# Swapping residues in a nanobody against ribosomal protein bS20

The target is bS20, a protein of the small subunit of the bacterial ribosome. The site is a helical surface that mixes hydrophobic side chains with charged ones. The binder is a nanobody of 124 residues.

Target sequence: MANTKTAKKQILVSRRNQERNVHFKTMLKTSIKKARTAMAGEDKEAAKAALDAAVKRIYKSATKRLIKKQNASRKVSRLMLAFNRQFGEKAEA

Starting nanobody: QVQLVESVGGLVQPGDSLRLSCAASGPTSSIFAMAWFRQVPGKEREFVSHILSFGTTEYADSVEGRFTISRDSAKRTVYLQMNTLAPEDTAAYYCAARARFSINLEYEEEYDSWGQGTLVTVSS

In silico complex, binder last:
Amino acid sequence: MANTKTAKKQILVSRRNQERNVHFKTMLKTSIKKARTAMAGEDKEAAKAALDAAVKRIYKSATKRLIKKQNASRKVSRLMLAFNRQFGEKAEA
Amino acid sequence: QVQLVESVGGLVQPGDSLRLSCAASGPTSSIFAMAWFRQVPGKEREFVSHILSFGTTEYADSVEGRFTISRDSAKRTVYLQMNTLAPEDTAAYYCAARARFSINLEYEEEYDSWGQGTLVTVSS
């Protein structure tokens, strides 16, 4: 039977991991929202910077297994489509 | 199509350092990742290192701590600083680039563009 100190340590580690994961998911959600908000504006450079930051966060989230690889690819594709819809269509139909 | 041109490699002694460069031309604003691979004759091409558009780097275990990938501020040239070279590092080194997002970047099949390769020989 595992001793009480080991069981208590495992509970503390599990809580810290859960809190860290919620924090990362919140930062991911915030980064995507910031990118979409910037894409609704007219400043292409600001929108591009926010897009790049969101893509970086999505990549980190996938490598940390906080989201699945397919989910990460889908999130990036949606953001790129939104960016091109706002700023890319000036040059093409 | 991104075009990639590697610097000239070289013949060096064990323990020496060598820096490779790879210059990209064409639509470089669409590059998501640039990487170095290497191939010993008769073997499959193997991953060495990559650098992502936002600066994140990864290394194969066999080179971590000895090799450093970096790029210039315009992101048109990627470098591979190779320190403490050993005979097992002898290979043809290839630069590669990928346009679209992926997290499977250790696999050569993920890369869209390739340089012609440059030979690095570490004497035994």

Numbering runs sequentially along each chain and follows no antibody scheme. Every structure and outcome here is a model's prediction, untested by experiment.

Each step makes one or more swaps, always in the binder, and is compared with the parent, the best design so far. At the start, the binder's CDR2 loop sets L52 against target Y59, and F54 against target V55, K56 and Y59. Its CDR3 loop contributes F101, I103 and N104.

## Step 1: T56L, F101G and S102I

With T56L, F101G and S102I, predicted binding is far looser than the parent's. Binder F101 lies across target V55, Y59, A72, S73 and V76, whereas T56 and S102 only graze the surface. The variant cannot be placed reliably. Glycine removes the whole ring, making it the likeliest cause, though the swaps are not separated. The parent stays.

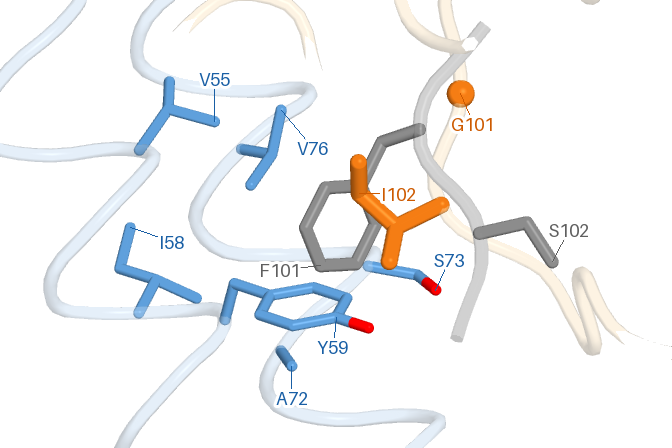
F101G and S102I laid onto the parent's pose near target V55, Y59 and V76, with old side chains gray, new ones orange and target residues blue. These views use one predicted model apiece and draw its polar contacts as dashes; some don't hold up in repeat predictions, and the text doesn't count them.

## Step 2: F54S and E58R

Built from the same parent, the F54S, E58R variant is predicted to be the weaker binder. Its position on the target is uncertain. A small, polar serine probably cannot cover target V55, K56 and Y59 as F54 does, but the charge reversal at binder E58, on the fringe of target Y59, may also matter. Both swaps are dropped.

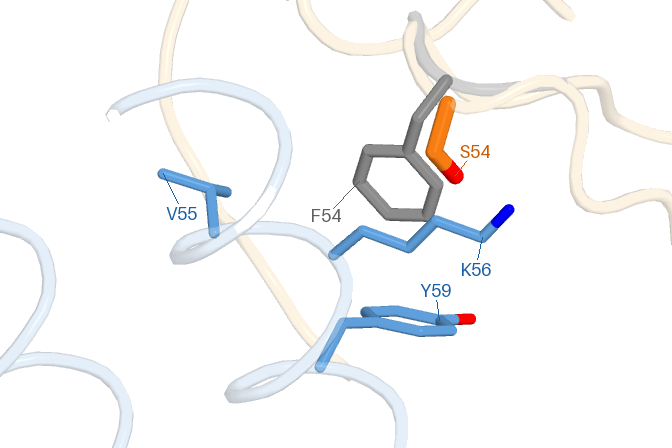
F54S laid onto the parent's pose beside target V55, K56 and Y59.

## Step 3: F54M and F101L

In the presence of F54M and F101L, modelled binding is greatly diminished. Both phenylalanines that flank target Y59 become non-aromatic, and no dependable pose emerges. The replacements are still hydrophobic, which suggests that at least one position needs a flat ring's shape. Neither is kept.

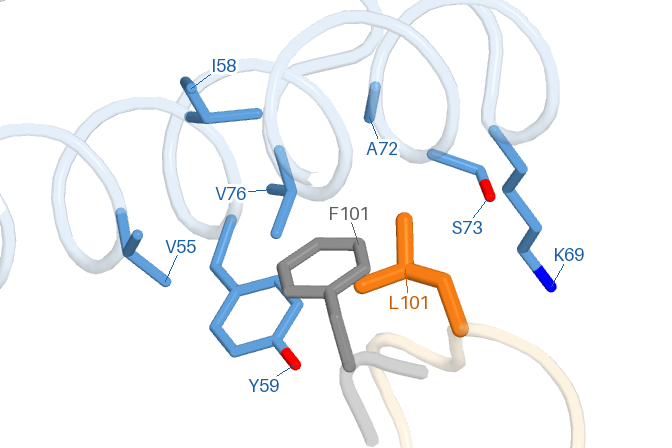
F101L among target V55, Y59, A72 and V76.

## Step 4: S102E

The sequence containing S102E is predicted to bind more tightly. Serine only brushes target Y59, whereas glutamate rests against target K69 and forms a salt bridge with it, a plausible source of the gain.

The pose also shifts. Binder F54 gains target D52, F101 trades V55 for A62 and K69, and N104 loses its hydrogen bond to K69. This variant becomes the parent.

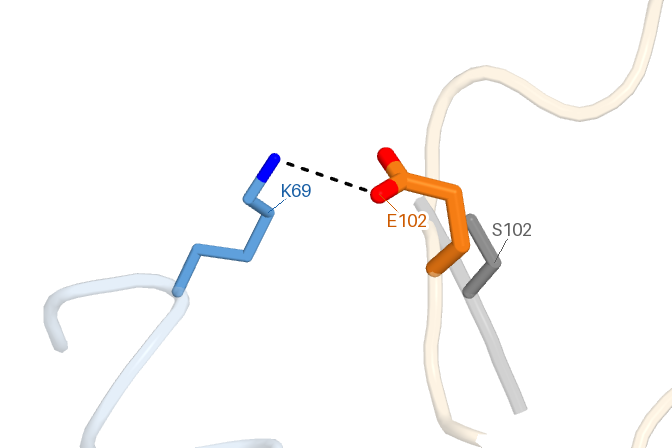
S102E beside target K69.

## Step 5: G26N and F54L

G26N with F54L gives a much looser binder in the prediction. Binder G26 has no lasting target contact, while F54 now spans target D52, V55, K56 and Y59. The variant has no trustworthy pose. Leucine may cover that patch poorly, although replacing a flexible glycine could also disturb CDR1. The parent stands.

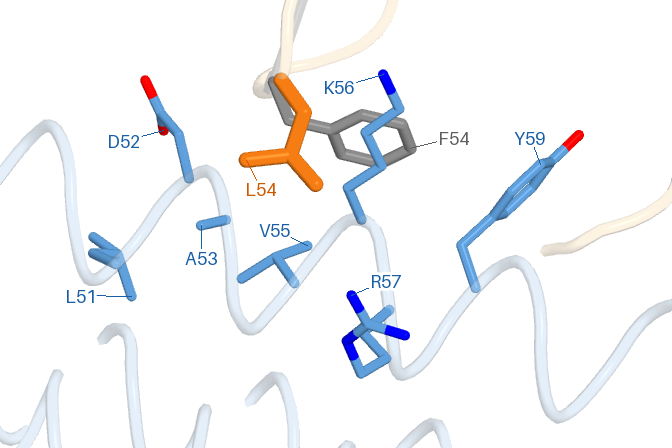
F54L laid onto the parent's pose near target D52, V55, K56 and Y59.

## Step 6: S53H, F101Q and I103T

The variant carrying S53H, F101Q and I103T is computed to be much the weaker binder. Polar side chains replace binder F101, the broad contact around target Y59 and V76, and I103, which meets Y59 and T63. Histidine also adds bulk near target K48 and D52. Lost hydrophobic burial could explain why no pose is convincing. All are discarded.

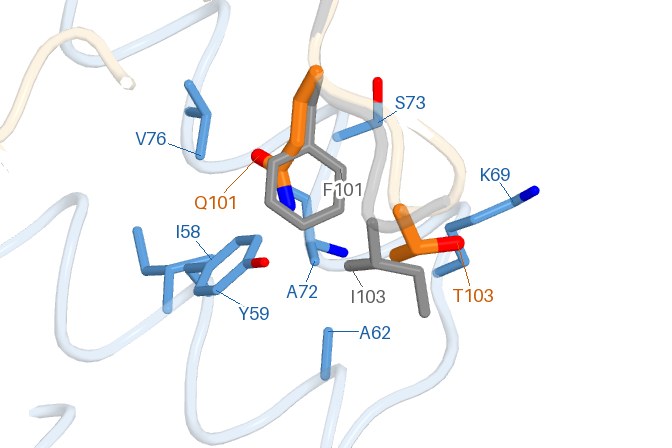
F101Q and I103T laid onto the parent's pose near target Y59, A62 and V76.

## Step 7: S29F, S30V and S53T

With S29F, S30V and S53T present, predicted binding is enhanced. Serine 30 merely skims target M80, but valine nestles against K48, L51, M80 and F83. Binder T53 hydrogen-bonds to target K48 and D52, which serine only approached. F29 gives up serine's hydrogen bond to target N84, and binder F32 gains V55 and Y59.

The wider hydrophobic footprint may explain the gain, though no single swap can claim it. All three enter the new parent.

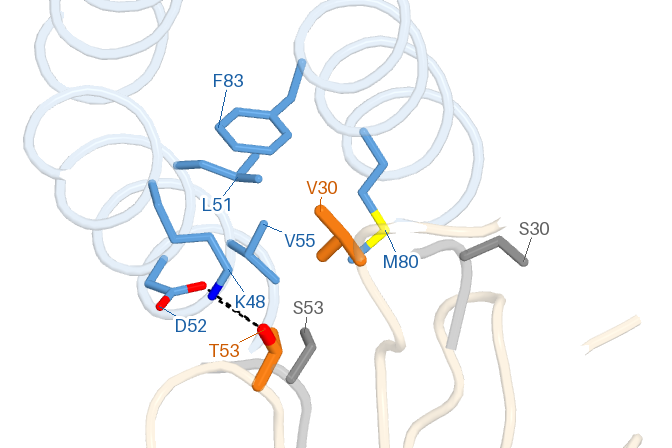
S53T and S30V near target K48, L51, D52, M80 and F83.

## Step 8: N104G

The sequence containing N104G binds with about unchanged tightness in the model. Binder N104 no longer holds the target, and glycine only grazes target Y59. Nearby contacts reshuffle, with binder I103 exchanging target K69 for Y59 and F101 losing A62. The asparagine seems dispensable, but the parent is retained.

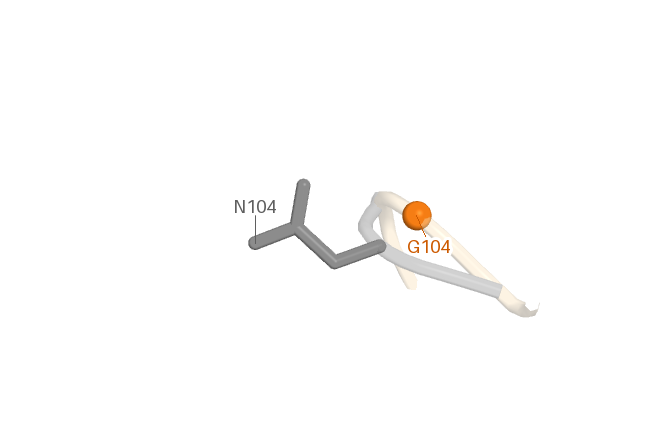
N104G, with no target residue close enough to draw.

## Step 9: V30F and F101Q

The V30F, F101Q design is expected to be far looser than the parent. The model cannot settle it on the target. Phenylalanine may fit poorly where valine meets target L51, M80 and F83, and glutamine removes the ring beside Y59 and V76. Either could be responsible, and neither is kept.

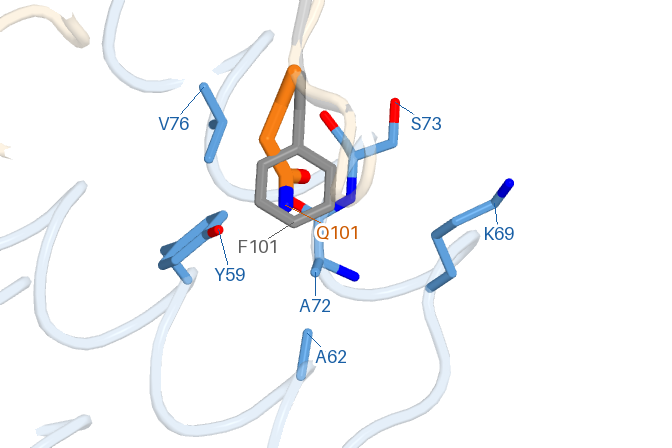
F101Q laid onto the parent's pose among target Y59, A62, A72 and V76.

## Step 10: V30F, T53A and I103V

Made from the parent, the V30F, T53A, I103V variant is by far the weaker predicted binder. The pose shifts, and F30 keeps only target M80 from valine's patch. Alanine has no hydroxyl to bond with target K48 and D52. V103 keeps target T63 and exchanges A62 and K69 for Y59.

Binder F29 gains target L81, but F32 loses V55. These losses probably add up, and the parent stays.

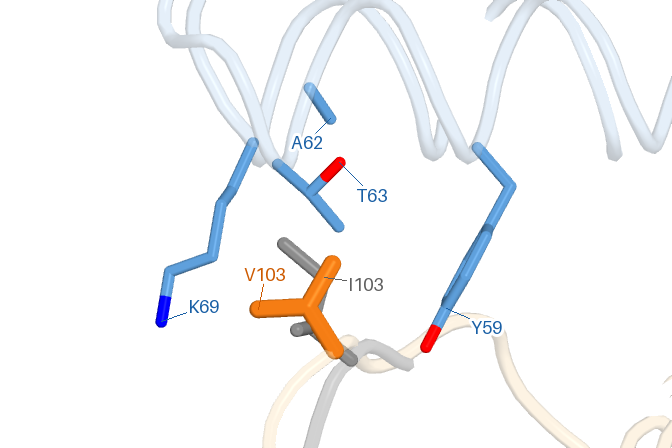
I103V near target Y59, A62, T63 and K69.

## Step 11: F32Y and T53V

In the presence of F32Y and T53V, computed binding is essentially unaffected. Tyrosine keeps target V55 and M80 but loses Y59. Valine, shaped like threonine, gives up the hydrogen bonds to target K48 and D52 and leans on V55 instead. Those bonds therefore seem replaceable, at least in this pairing. The parent is unchanged.

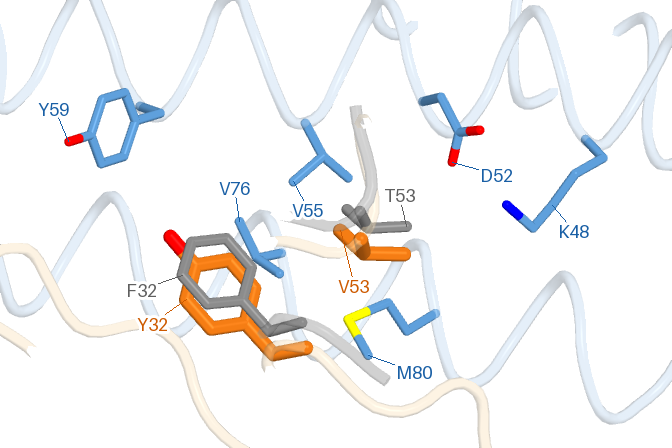
F32Y and T53V near target K48, D52, V55, Y59 and M80.

## Step 12: R100G, I103L and N104G

The sequence containing R100G, I103L and N104G is predicted to bind about as tightly as the parent. Binder R100 only skirts target S73, and neither glycine makes steady contact. Leucine meets target Y59 and A62 in place of isoleucine's A62, T63 and K69. Little seems to be lost or gained, and the swaps are set aside.

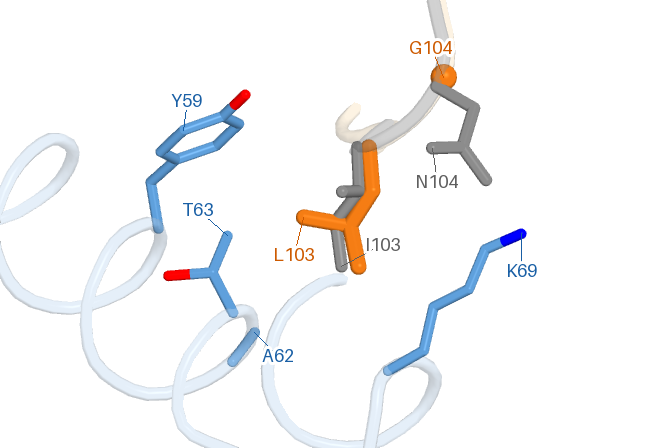
I103L and N104G near target Y59, A62, T63 and K69.

## Step 13: V30R and R100G

With V30R and R100G, the prediction is tighter binding than the parent's. Arginine abandons valine's patch, retaining just a slight touch on target M80, and G100 makes no steady contact. Binder I103 also loses target K69.

The swapped residues' own contacts do not explain the gain. It may come from binder F29, which now settles against target M80, L81 and N84. Both swaps carry forward into the new parent.

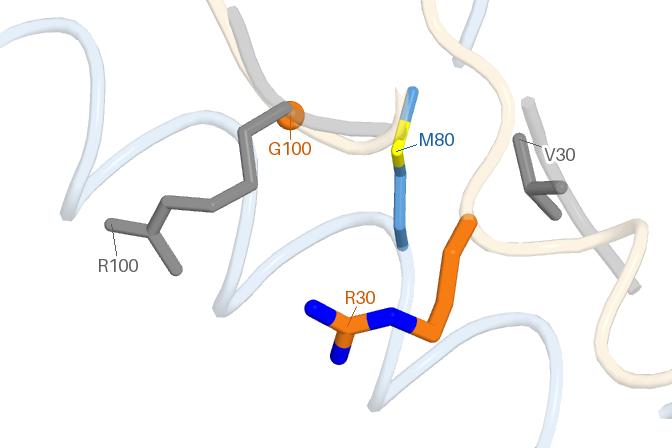
V30R and R100G with target M80, the old binder laid onto the new pose.

## Step 14: I103L and E106D

The I103L, E106D variant is predicted to be neither stronger nor weaker than its parent. Leucine moves the contact from target A62 and T63 to Y59 and A62, apparently an even trade. Neither acid at binder position 106 holds the target, and binder T53 slips off target M80. The parent remains.

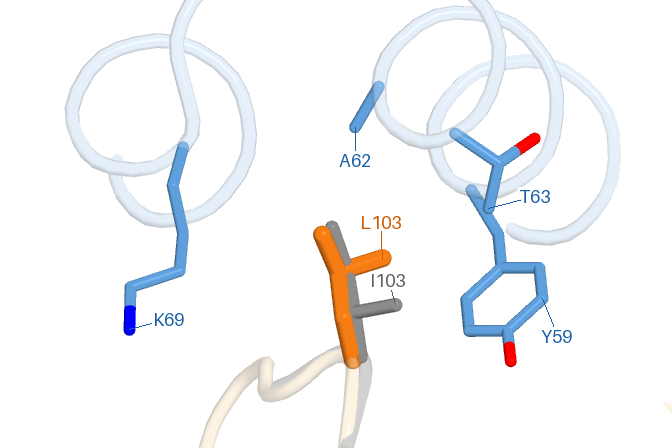
I103L beside target Y59, A62, T63 and K69.

## Step 15: I103L

With I103L alone, modelled binding appears unaffected. Leucine again keeps target A62 and exchanges T63 for Y59. Isolating the swap suggests that this spot accepts either branched hydrophobic side chain. The parent keeps its isoleucine.

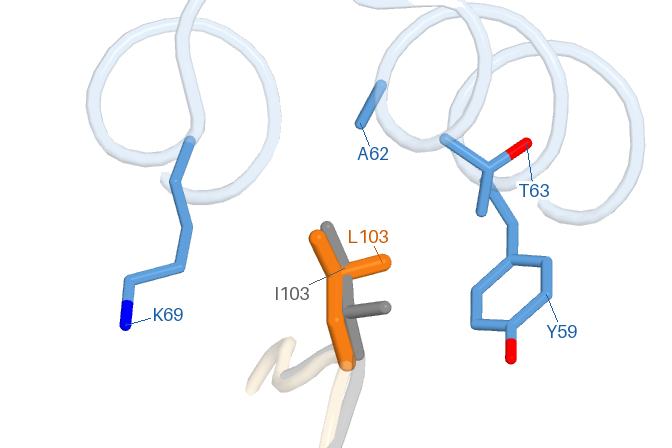
I103L with target Y59, A62, T63 and K69 around it.

## Step 16: T56V and F101W

The sequence containing T56V and F101W is predicted to bind far more loosely. Binder T56 makes only glancing contact with target K56, so suspicion falls on the swap at F101, which fits among target Y59, A62, K69, A72, S73 and V76. The variant has no reliable placement, perhaps because tryptophan is too large. Both swaps are dropped.

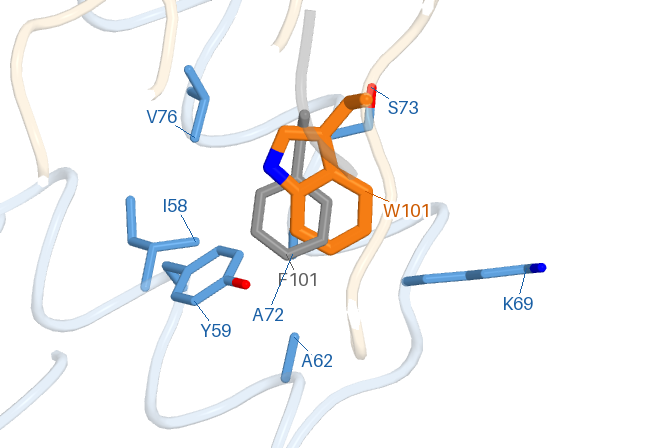
F101W among target Y59, A62, A72 and V76.

## Step 17: F32K

F32K leaves the binder far looser than the parent in the model. Binder F32 covers target V55 and Y59, and with lysine there the pose becomes uncertain. This swap stands alone, so the loss belongs to it. Since tyrosine is tolerated in step 11, the likely problem is exchanging a ring for a charged chain on a hydrophobic patch. F32 stays.

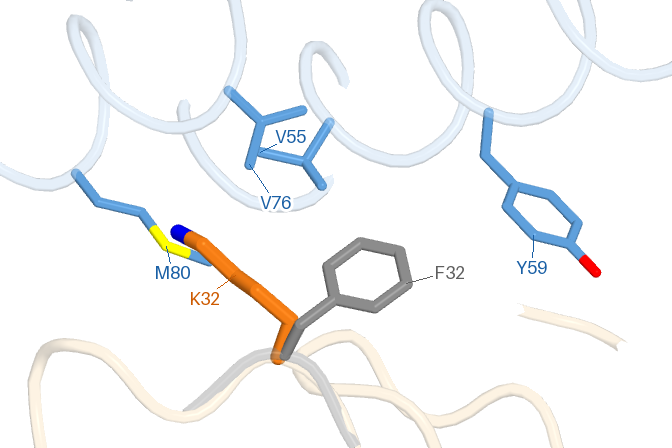
F32K laid onto the parent's pose near target V55, Y59, V76 and M80.

## Step 18: I103L and N104G

Built from the parent, the I103L, N104G variant is computed to be about equally strong. Leucine contacts target Y59 instead of A62 and T63, and position 104 still makes no lasting contact. Binder R76 gains a salt bridge to target E89, and E102 rests against target K69, without a clear net benefit. The parent is kept.

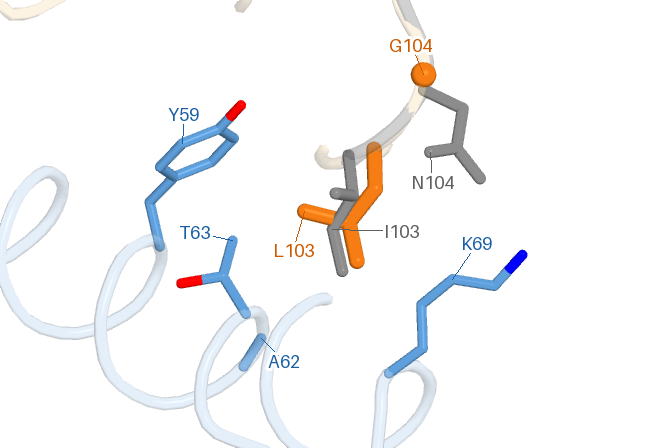
I103L and N104G beside target Y59, A62, T63 and K69.

## The final design

The best design is the one from step 13, carrying S29F, S30R, S53T, R100G and S102E. It is predicted to bind far better than the start, with a confidently modelled interface.

Final nanobody: QVQLVESVGGLVQPGDSLRLSCAASGPTFRIFAMAWFRQVPGKEREFVSHILTFGTTEYADSVEGRFTISRDSAKRTVYLQMNTLAPEDTAAYYCAARAGFEINLEYEEEYDSWGQGTLVTVSS

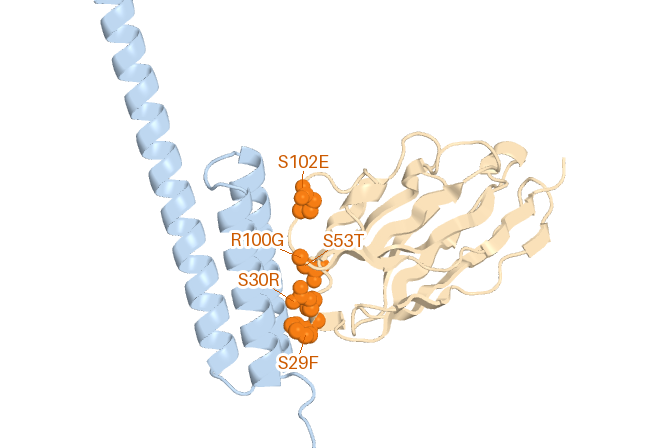
The whole final complex, with the target pale blue, the binder pale orange and side chains that differ from the start as orange spheres.

## What this target wants from a binder

The predictions favor an aromatic cluster around target Y59. Binder F32 covers V55 and Y59, F54 spans D52 to Y59, and F101 reaches from Y59 to V76, with binder L52 assisting. Position 32 appears to accept tyrosine but not lysine. Every variant that replaces F54 or F101 fares worse, although each carries other swaps too.

Around that core, the models favor glutamate at binder position 102 to pair with target K69, and isoleucine or leucine at 103. The best design also lays F29 on target M80, L81 and N84, while T53 now rests against M80. Its framework adds a backbone hydrogen bond from binder S73 to target K48 and a salt bridge from binder K75 to target D52.

Binder positions 100, 104 and 106 seem to need no lasting target contact. Position 30 works with valine or arginine, whereas phenylalanine appears there only in much weaker predicted binders. Above all, the predictions favor avoiding a lysine at position 32 and leaving the rings at 54 and 101 intact, since neither smaller, polar nor bulkier replacements look promising where tried.